A nanobody against a Gloeocapsa DUF4168 protein

The target is a DUF4168 domain-containing protein from an unclassified Gloeocapsa, possibly a single domain of it: MYLRRLCYLTLIASLVTYSISISAQSVDEQQINMYAQAALEIETHRQRAYQEIQTILGKTPPPIVCNQPRSYNSLPAAAEKVAISYCQTSENIVEKSGLTVTEFNQITQKISEDQELERRVQNVIIELQKP

The starting binder is this nanobody: QVQLQESGGGLVQPGGSLRLSCAASGRTGLILEMSWFRQAPGKEREFVATAYLIGGGTFYADSVQGRFTVSRDNAKNTVYLQMNSLKPEDTAVYYCAIRRLSPFVFEYYYWGQGTQVTVSS

Predicted structure:
Amino acid sequence: MYLRRLCYLTLIASLVTYSISISAQSVDEQQINMYAQAALEIETHRQRAYQEIQTILGKTPPPIVCNQPRSYNSLPAAAEKVAISYCQTSENIVEKSGLTVTEFNQITQKISEDQELERRVQNVIIELQKP
Amino acid sequence: QVQLQESGGGLVQPGGSLRLSCAASGRTGLILEMSWFRQAPGKEREFVATAYLIGGGTFYADSVQGRFTVSRDNAKNTVYLQMNSLKPEDTAVYYCAIRRLSPFVFEYYYWGQGTQVTVSS
């Protein structure tokens, strides 16, 4: 059982008493593989949901955030249903990959902040698509 | 934030060629689509071409198929548009656009500022 509430990059000059997660929470190769496989599977569902919502609205869908119902609950009922179904499907795919949703979202954020990590994930995605 | 820097536009004669490029920098995340759109004066912005990371390679509007080639350099997060056999109707501001991976958010495109392409004698 892991109890540490704080952490960070190993060389953070801060002496704050949070879990030492930043430097010790690099994304390992197995997590990269689980992330990439989930992303590949989710993208097919995302493209389908996007097209369905776009067709219902007759225009580009607004930003839809799965954990923010206000981002989609004002849509026509048919479009809202598609958004809910997509969000549920995406969560299930992530959980089947071996990651929690929290871990998946943390990796997504780390990719946006780390060009080397982004490149490694990108390369895995490319390799997974080869026959 | 995400920054998109387009370059390569200019004035060219009919039948000529231009190569556009667009580099994405900043907090880009994983870029799933890198696309080109264009807008001629008095017209709506229209799709030109896309290079995909997942599933598809490339895709083109009918009006440019066979004349334009889109490609991406994933290591540089850069997309290119090679435009050959240019026609006056290709005159437009060309916009770079990207979509990044965000599986719990329907991400919208991030857009560049555009680069002018003018095809005239």
């Amino acid at each position: 059982m892991y109890l540490r509430r704080l952490c960070y990059l190993t060389l953070i000059a801060s002496l704050v008493t949070y879990s030492i997660s930043i430097s010790a929470q690099s994304v390992d190769e197995q997590q990269i593989n689980m992330y990439a496989q989930a992303a590949l599977e989710i993208e097919t569902h995302r493209q389908r949901a996007y097209q369905e919502i776009q067709t219902i609205l007759g225009k580009t869908p607004p930003p839809i955030v799965c954990n923010q119902p206000r981002s989609y609950n004002s849509l026509p009922a048919a479009a809202e249903k598609v958004a809910i179904s997509y969000c549920q499907t995406s969560e299930n795919i992530v959980e089947k990959s071996g990651l929690t949703v929290t871990e998946f979202n943390q990796i997504t954020q780390k990719i946006s902040e780390d060009q080397e990590l982004e490149r490694r994930v990108q390369n895995v995605i490319i390799e997974l698509q080869k026959p | 934030q995400v920054q998109l820097q387009e370059s390569g536009g200019g004035l060219v004669q009919p039948g000529g060629s231009l190569r556009l490029s667009c580099a994405a920098s900043g907090r880009t995340g994983l870029i799933l689509e890198m696309s080109w759109f264009r807008q001629a004066p008095g017209k709506e912005r229209e799709f030109v071409a896309t290079a995909y990371l997942i599933g598809g390679g490339t895709f083109y509007a009918d009006s440019v198929q066979g004349r334009f080639t889109v490609s991406r350099d994933n290591a540089k997060n850069t997309v290119y548009l090679q435009m050959n056999s240019l026609k006056p109707e290709d005159t437009a501001v060309y916009y770079c656009a990207i979509r990044r991976l965000s599986p719990f958010v329907f991400e919208y495109y991030y857009w560049g500022q555009g680069t002018q392409v003018t095809v005239s004698s």

The site is mostly helical, with a loop running from target Thr60 to Cys66. The binder's CDR3 pairs its backbone with that loop and sets Phe104 and Phe106 against the neighbouring helices, while CDR1 and CDR2 reach the target's C-terminal stretch. Numbering is sequential along each chain and follows no antibody scheme. Every structure and binding effect here is computed rather than measured.

We begin with the starting binder as the current lead. If it undergoes Leu32Tyr + Phe104His, its complex with the target is predicted to form far less readily. Binder Leu32 only grazes target Glu43, whereas binder Phe104 rests against target Ser90, Glu91, Val101 and Asn105. The variant cannot be placed reliably on the target, so we have no new contacts to interpret.

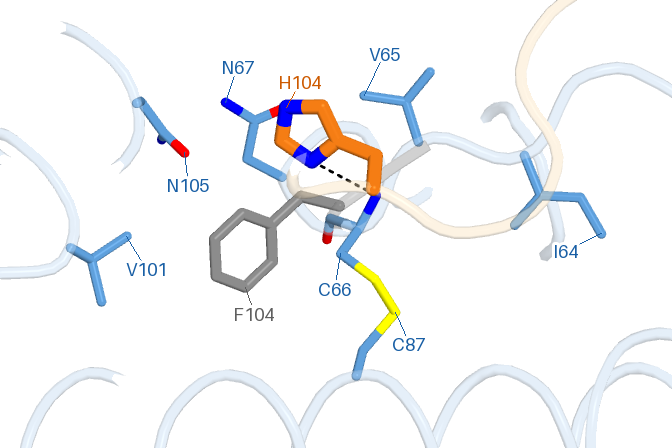
Phe104His near target Cys66, Val101 and Asn105, with the old side chain gray, the new one orange and target residues blue. Dashes in these pictures mark polar contacts in a single prediction; the text goes by what most predictions agree on, which may be fewer bonds.

The Glu107Gly variant is predicted to bind better, and becomes the current lead. The glutamate has no stable partner, and the glycine just brushes target Tyr50, Pro62 and Pro63. The benefit may come from removing an unpaired charge beside a largely nonpolar patch.

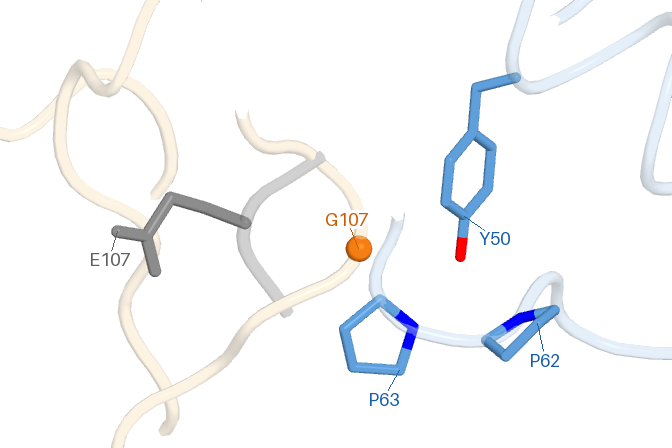
Glu107Gly beside target Tyr50, Pro62 and Pro63.

Following Leu30Phe + Tyr52Arg, predicted affinity decreases relative to the current lead. The phenylalanine keeps leucine's contacts with target Gln122 and Ile125 and adds Glu118, while the arginine sits more firmly on target Gln47. However, binder Leu53 loses target Ile125, and binder Ile54 loses target Gln129. The new side chains may be displacing their neighbours.

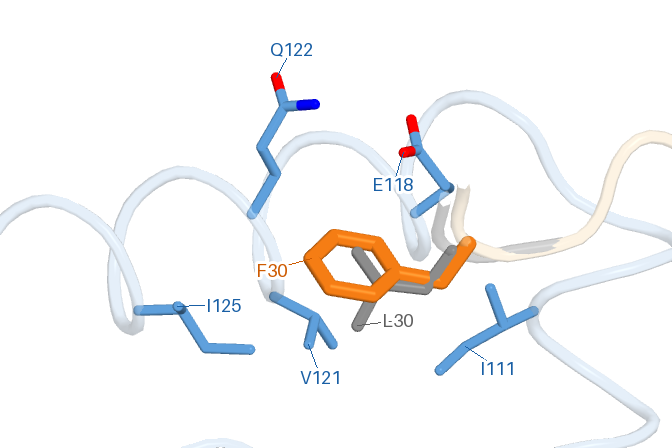
Leu30Phe beside target Glu118, Gln122 and Ile125.

If the binder undergoes Leu30Ile, the complex is expected to form about as readily, so the current lead stays. The side chain keeps target Gln122 and trades Ile125 for Ile111 and Val121, apparently an even exchange of hydrophobic partners.

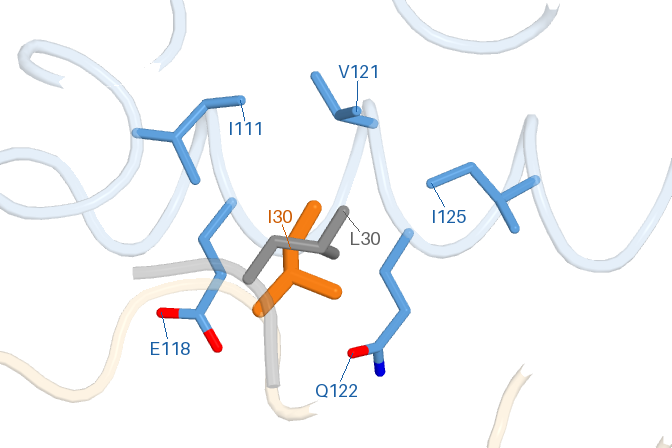
Leu30Ile among target Ile111, Val121, Gln122 and Ile125.

The Arg27Tyr + Tyr109Trp variant is predicted to bind far worse. Binder position 27 gives up its salt bridge with target Glu113 for a hydrogen bond to Glu118. The tryptophan hydrogen-bonds to target Tyr50, which the tyrosine only skims. But the whole binder shifts, and its Leu53 loses target Ile125, Ile126 and Gln129. The new bonds seem poor compensation, though we cannot blame either substitution alone.

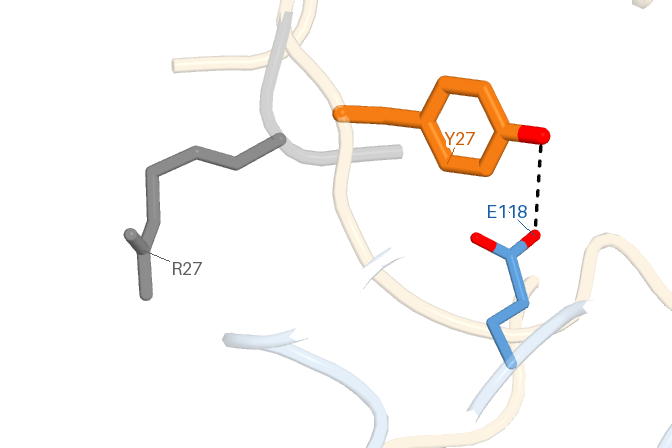
Arg27Tyr near target Glu118, with the old binder laid onto the new pose.

After Gly26Ser + Gly55His, computed affinity falls below that of the current lead. The serine makes fuller contact with target Gln115, and the histidine hydrogen-bonds to target Thr44 while keeping the backbone bond to Gln129. These contacts do not explain the loss. Perhaps one of the loops benefits from glycine's backbone freedom.

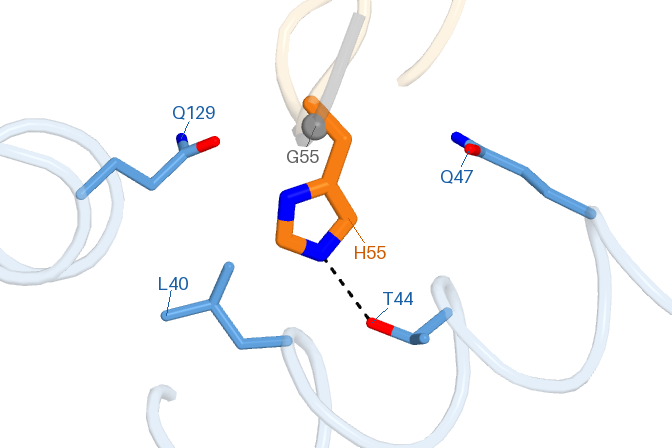
Gly55His near target Thr44, Gln47 and Gln129.

With Thr28Phe + Phe104Ala, the complex is predicted to form much less readily. Binder position 28 stays at the fringe of target Ser112. The alanine keeps the backbone bond to target Cys66 but cannot reach Ser90, Glu91 or Val101. Losing the ring's packing is the likelier cause, although the pair does not isolate it.

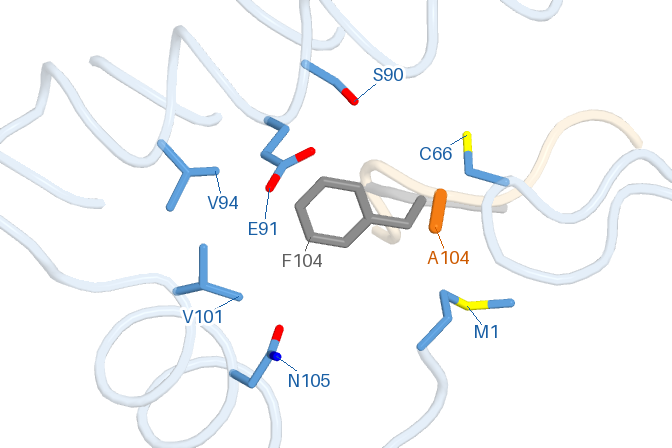
Phe104Ala among target Cys66, Ser90, Glu91 and Val101.

The Phe104His + Phe106Tyr variant is modelled as binding far worse. The histidine loses both the phenylalanine's packing and the backbone bond to target Cys66, and merely brushes Val65. The tyrosine keeps its backbone bond to target Ile64 but loses Ala49, Ile53 and Tyr86. Both substitutions add polarity, which these partly hydrophobic pockets may tolerate poorly.

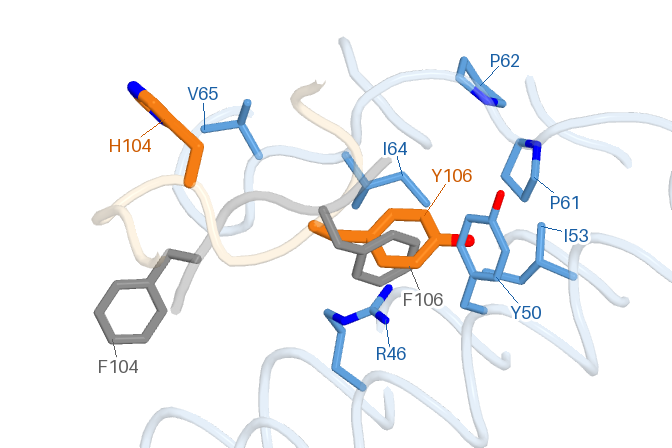
Phe104His + Phe106Tyr near target Tyr50, Ile53, Ile64 and Val65.

Following Arg99Lys, predicted affinity drops against the current lead. Arginine forms a salt bridge with target Glu43 while lying against target Arg46. Lysine loses the bridge but stays by Arg46, plausibly leaving an uncompensated positive charge near another.

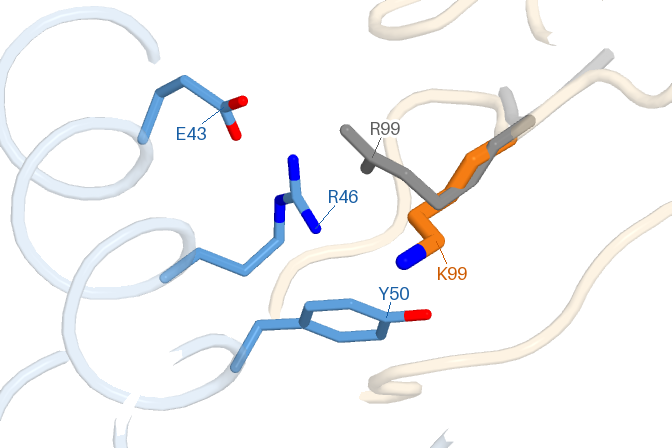
Arg99Lys beside target Glu43, Arg46 and Tyr50.

If the binder takes Leu30Thr + Val105Leu, the complex is expected to form far less readily. The smaller, polar threonine only skims target Gln122 and Ile125, where leucine sits snugly. Binder position 105 contacts target Val65 either way. Weaker hydrophobic packing at position 30 is a reasonable suspect, but Val105Leu may contribute.

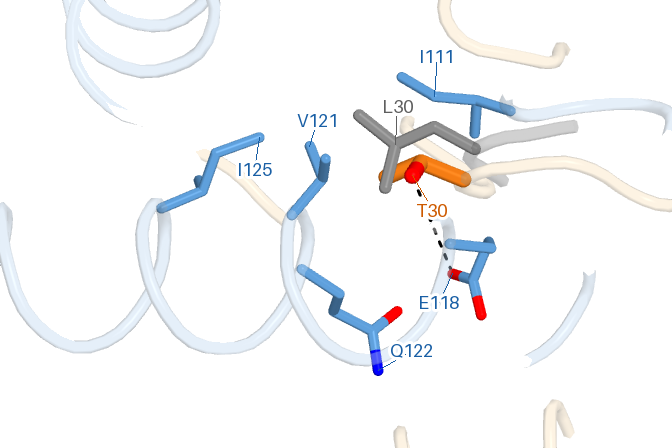
Leu30Thr facing target Ile111, Val121, Gln122 and Ile125.

The Gly107Gln variant is predicted to bind better, and takes over as the current lead. Where glycine hardly reaches the target, glutamine lies along its Tyr50, Pro61, Pro62 and Pro63, hydrogen-bonds to its Arg46, and pairs backbones with its Ile64. Glutamine is about the size of the original glutamate, which suggests that the earlier difficulty lies in charge more than bulk.

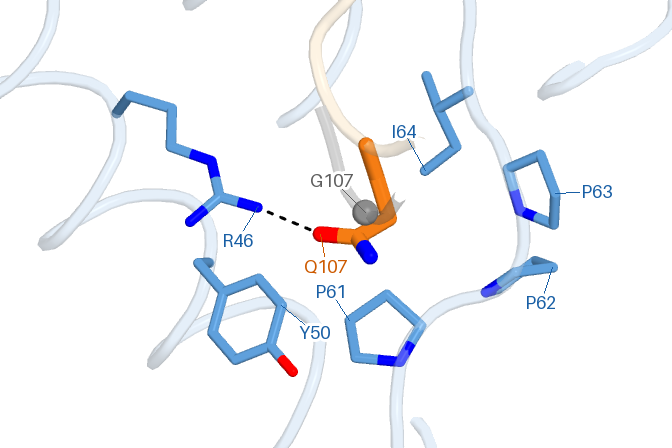
Gly107Gln beside target Arg46, Tyr50 and Pro61 to Ile64.

After Gly55Asn, computed affinity is roughly maintained, and the current lead is unchanged. Asparagine keeps the backbone bond to target Gln129 and adds a hydrogen bond to Thr44, while binder Gln107 slips off target Tyr50. The new bond may do little more than replace one to water.

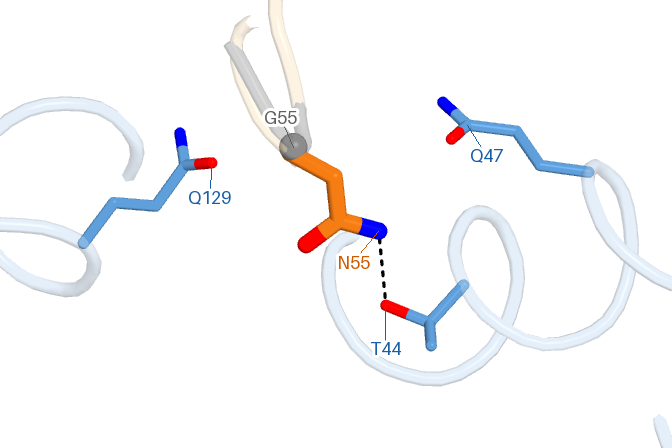
Gly55Asn near target Thr44, Gln47 and Gln129.

If the binder undergoes Ile54Phe, the complex is predicted to form far less readily. The ring meets the same target residues, Leu40, Glu43, Ile125 and Gln129, but the backbone bond to target Gln47 disappears, as does a salt bridge from binder Glu33 to target Arg46. This space between helices seems to fit isoleucine, with a larger ring forcing adjustments elsewhere.

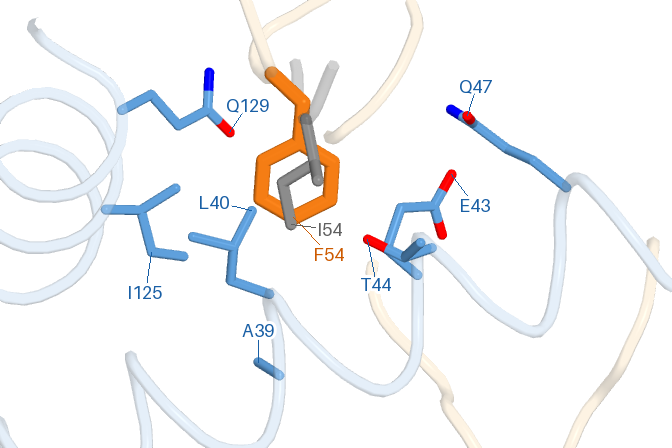
Ile54Phe among target Leu40, Glu43, Gln47, Ile125 and Gln129.

The Pro103Leu + Phe106Leu variant is predicted to bind better, and both substitutions enter the current lead. The proline only grazes target Asn105 and Thr108, whereas binder Leu103 reaches target Val94 and the target's own Phe104. Binder Leu106 keeps its backbone bonds and its contacts with target Tyr50, Ile53, Ile64 and Tyr86, so that pocket does not appear to require a ring. Added hydrophobic burial at position 103 may explain the gain, but the credit belongs to the pair.

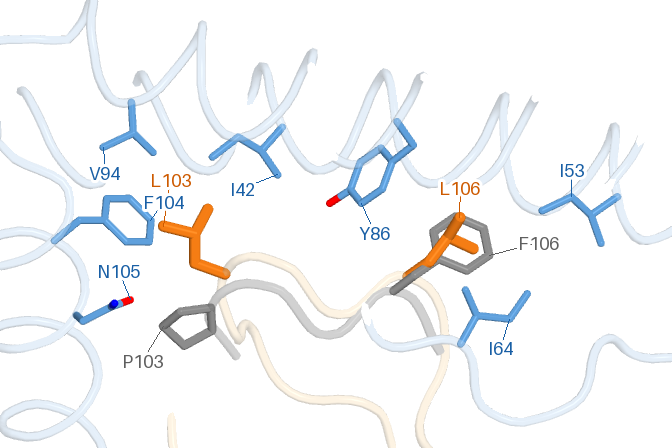
Pro103Leu + Phe106Leu among target Ile53, Ile64, Tyr86, Val94 and Phe104.

Following Leu30Ile + Arg99Gln, predicted affinity increases, and this variant becomes the current lead. The isoleucine again adds target Ile111 and Val121. The glutamine gives up the salt bridge to target Glu43 and only brushes Arg46. Leu30Ile alone makes little difference in an earlier background, so relief of charge repulsion at position 99 is a plausible, unproven explanation. It also fits the lysine variant, which loses the bridge but keeps the charge.

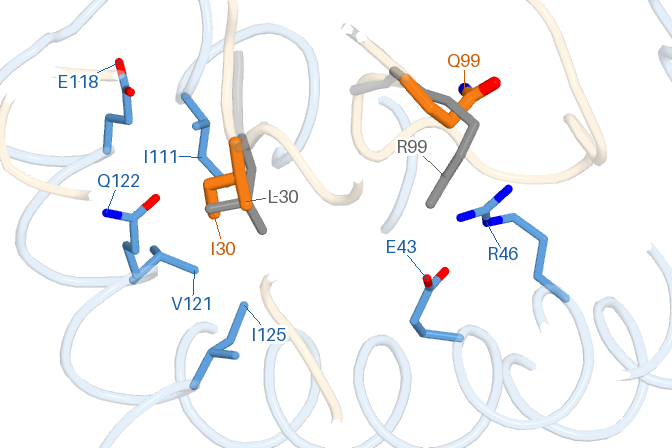
Leu30Ile + Arg99Gln with target Glu43, Arg46, Ile111, Val121 and Gln122.

That variant is the best overall. It carries Leu30Ile + Arg99Gln + Pro103Leu + Phe106Leu + Glu107Gln, has a confidently modelled interface, and is predicted to bind far better than the starting nanobody.

Here is its sequence: QVQLQESGGGLVQPGGSLRLSCAASGRTGIILEMSWFRQAPGKEREFVATAYLIGGGTFYADSVQGRFTVSRDNAKNTVYLQMNSLKPEDTAVYYCAIQRLSLFVLQYYYWGQGTQVTVSS

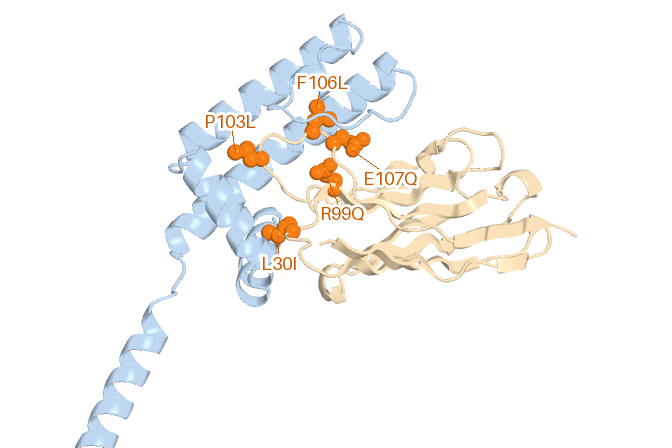
The whole final complex, with the target pale blue, the binder pale orange and the side chains that differ from the start as orange spheres.

So what does this target want? In the binder's CDR3, the predictions favor backbone pairing with target Ile64 and Cys66, supported by hydrophobic side chains: phenylalanine at 104 and leucines at 103 and 106. Near target Arg46, they favor neutral glutamine at binder position 107 and probably at 99. Across the other loops, they favor isoleucine at 54, leucine or isoleucine at 30, and keeping binder Arg27 paired with target Glu113.

They disfavor a bulky ring at binder position 54, lysine at 99 and glutamate at 107. From paired substitutions only, they also caution against small or polar residues at 30 and 104, and tyrosine at 106. Extra hydrogen bonds at the rim bring no predicted gain in these variants, so the existing packing and backbone pairing should come first.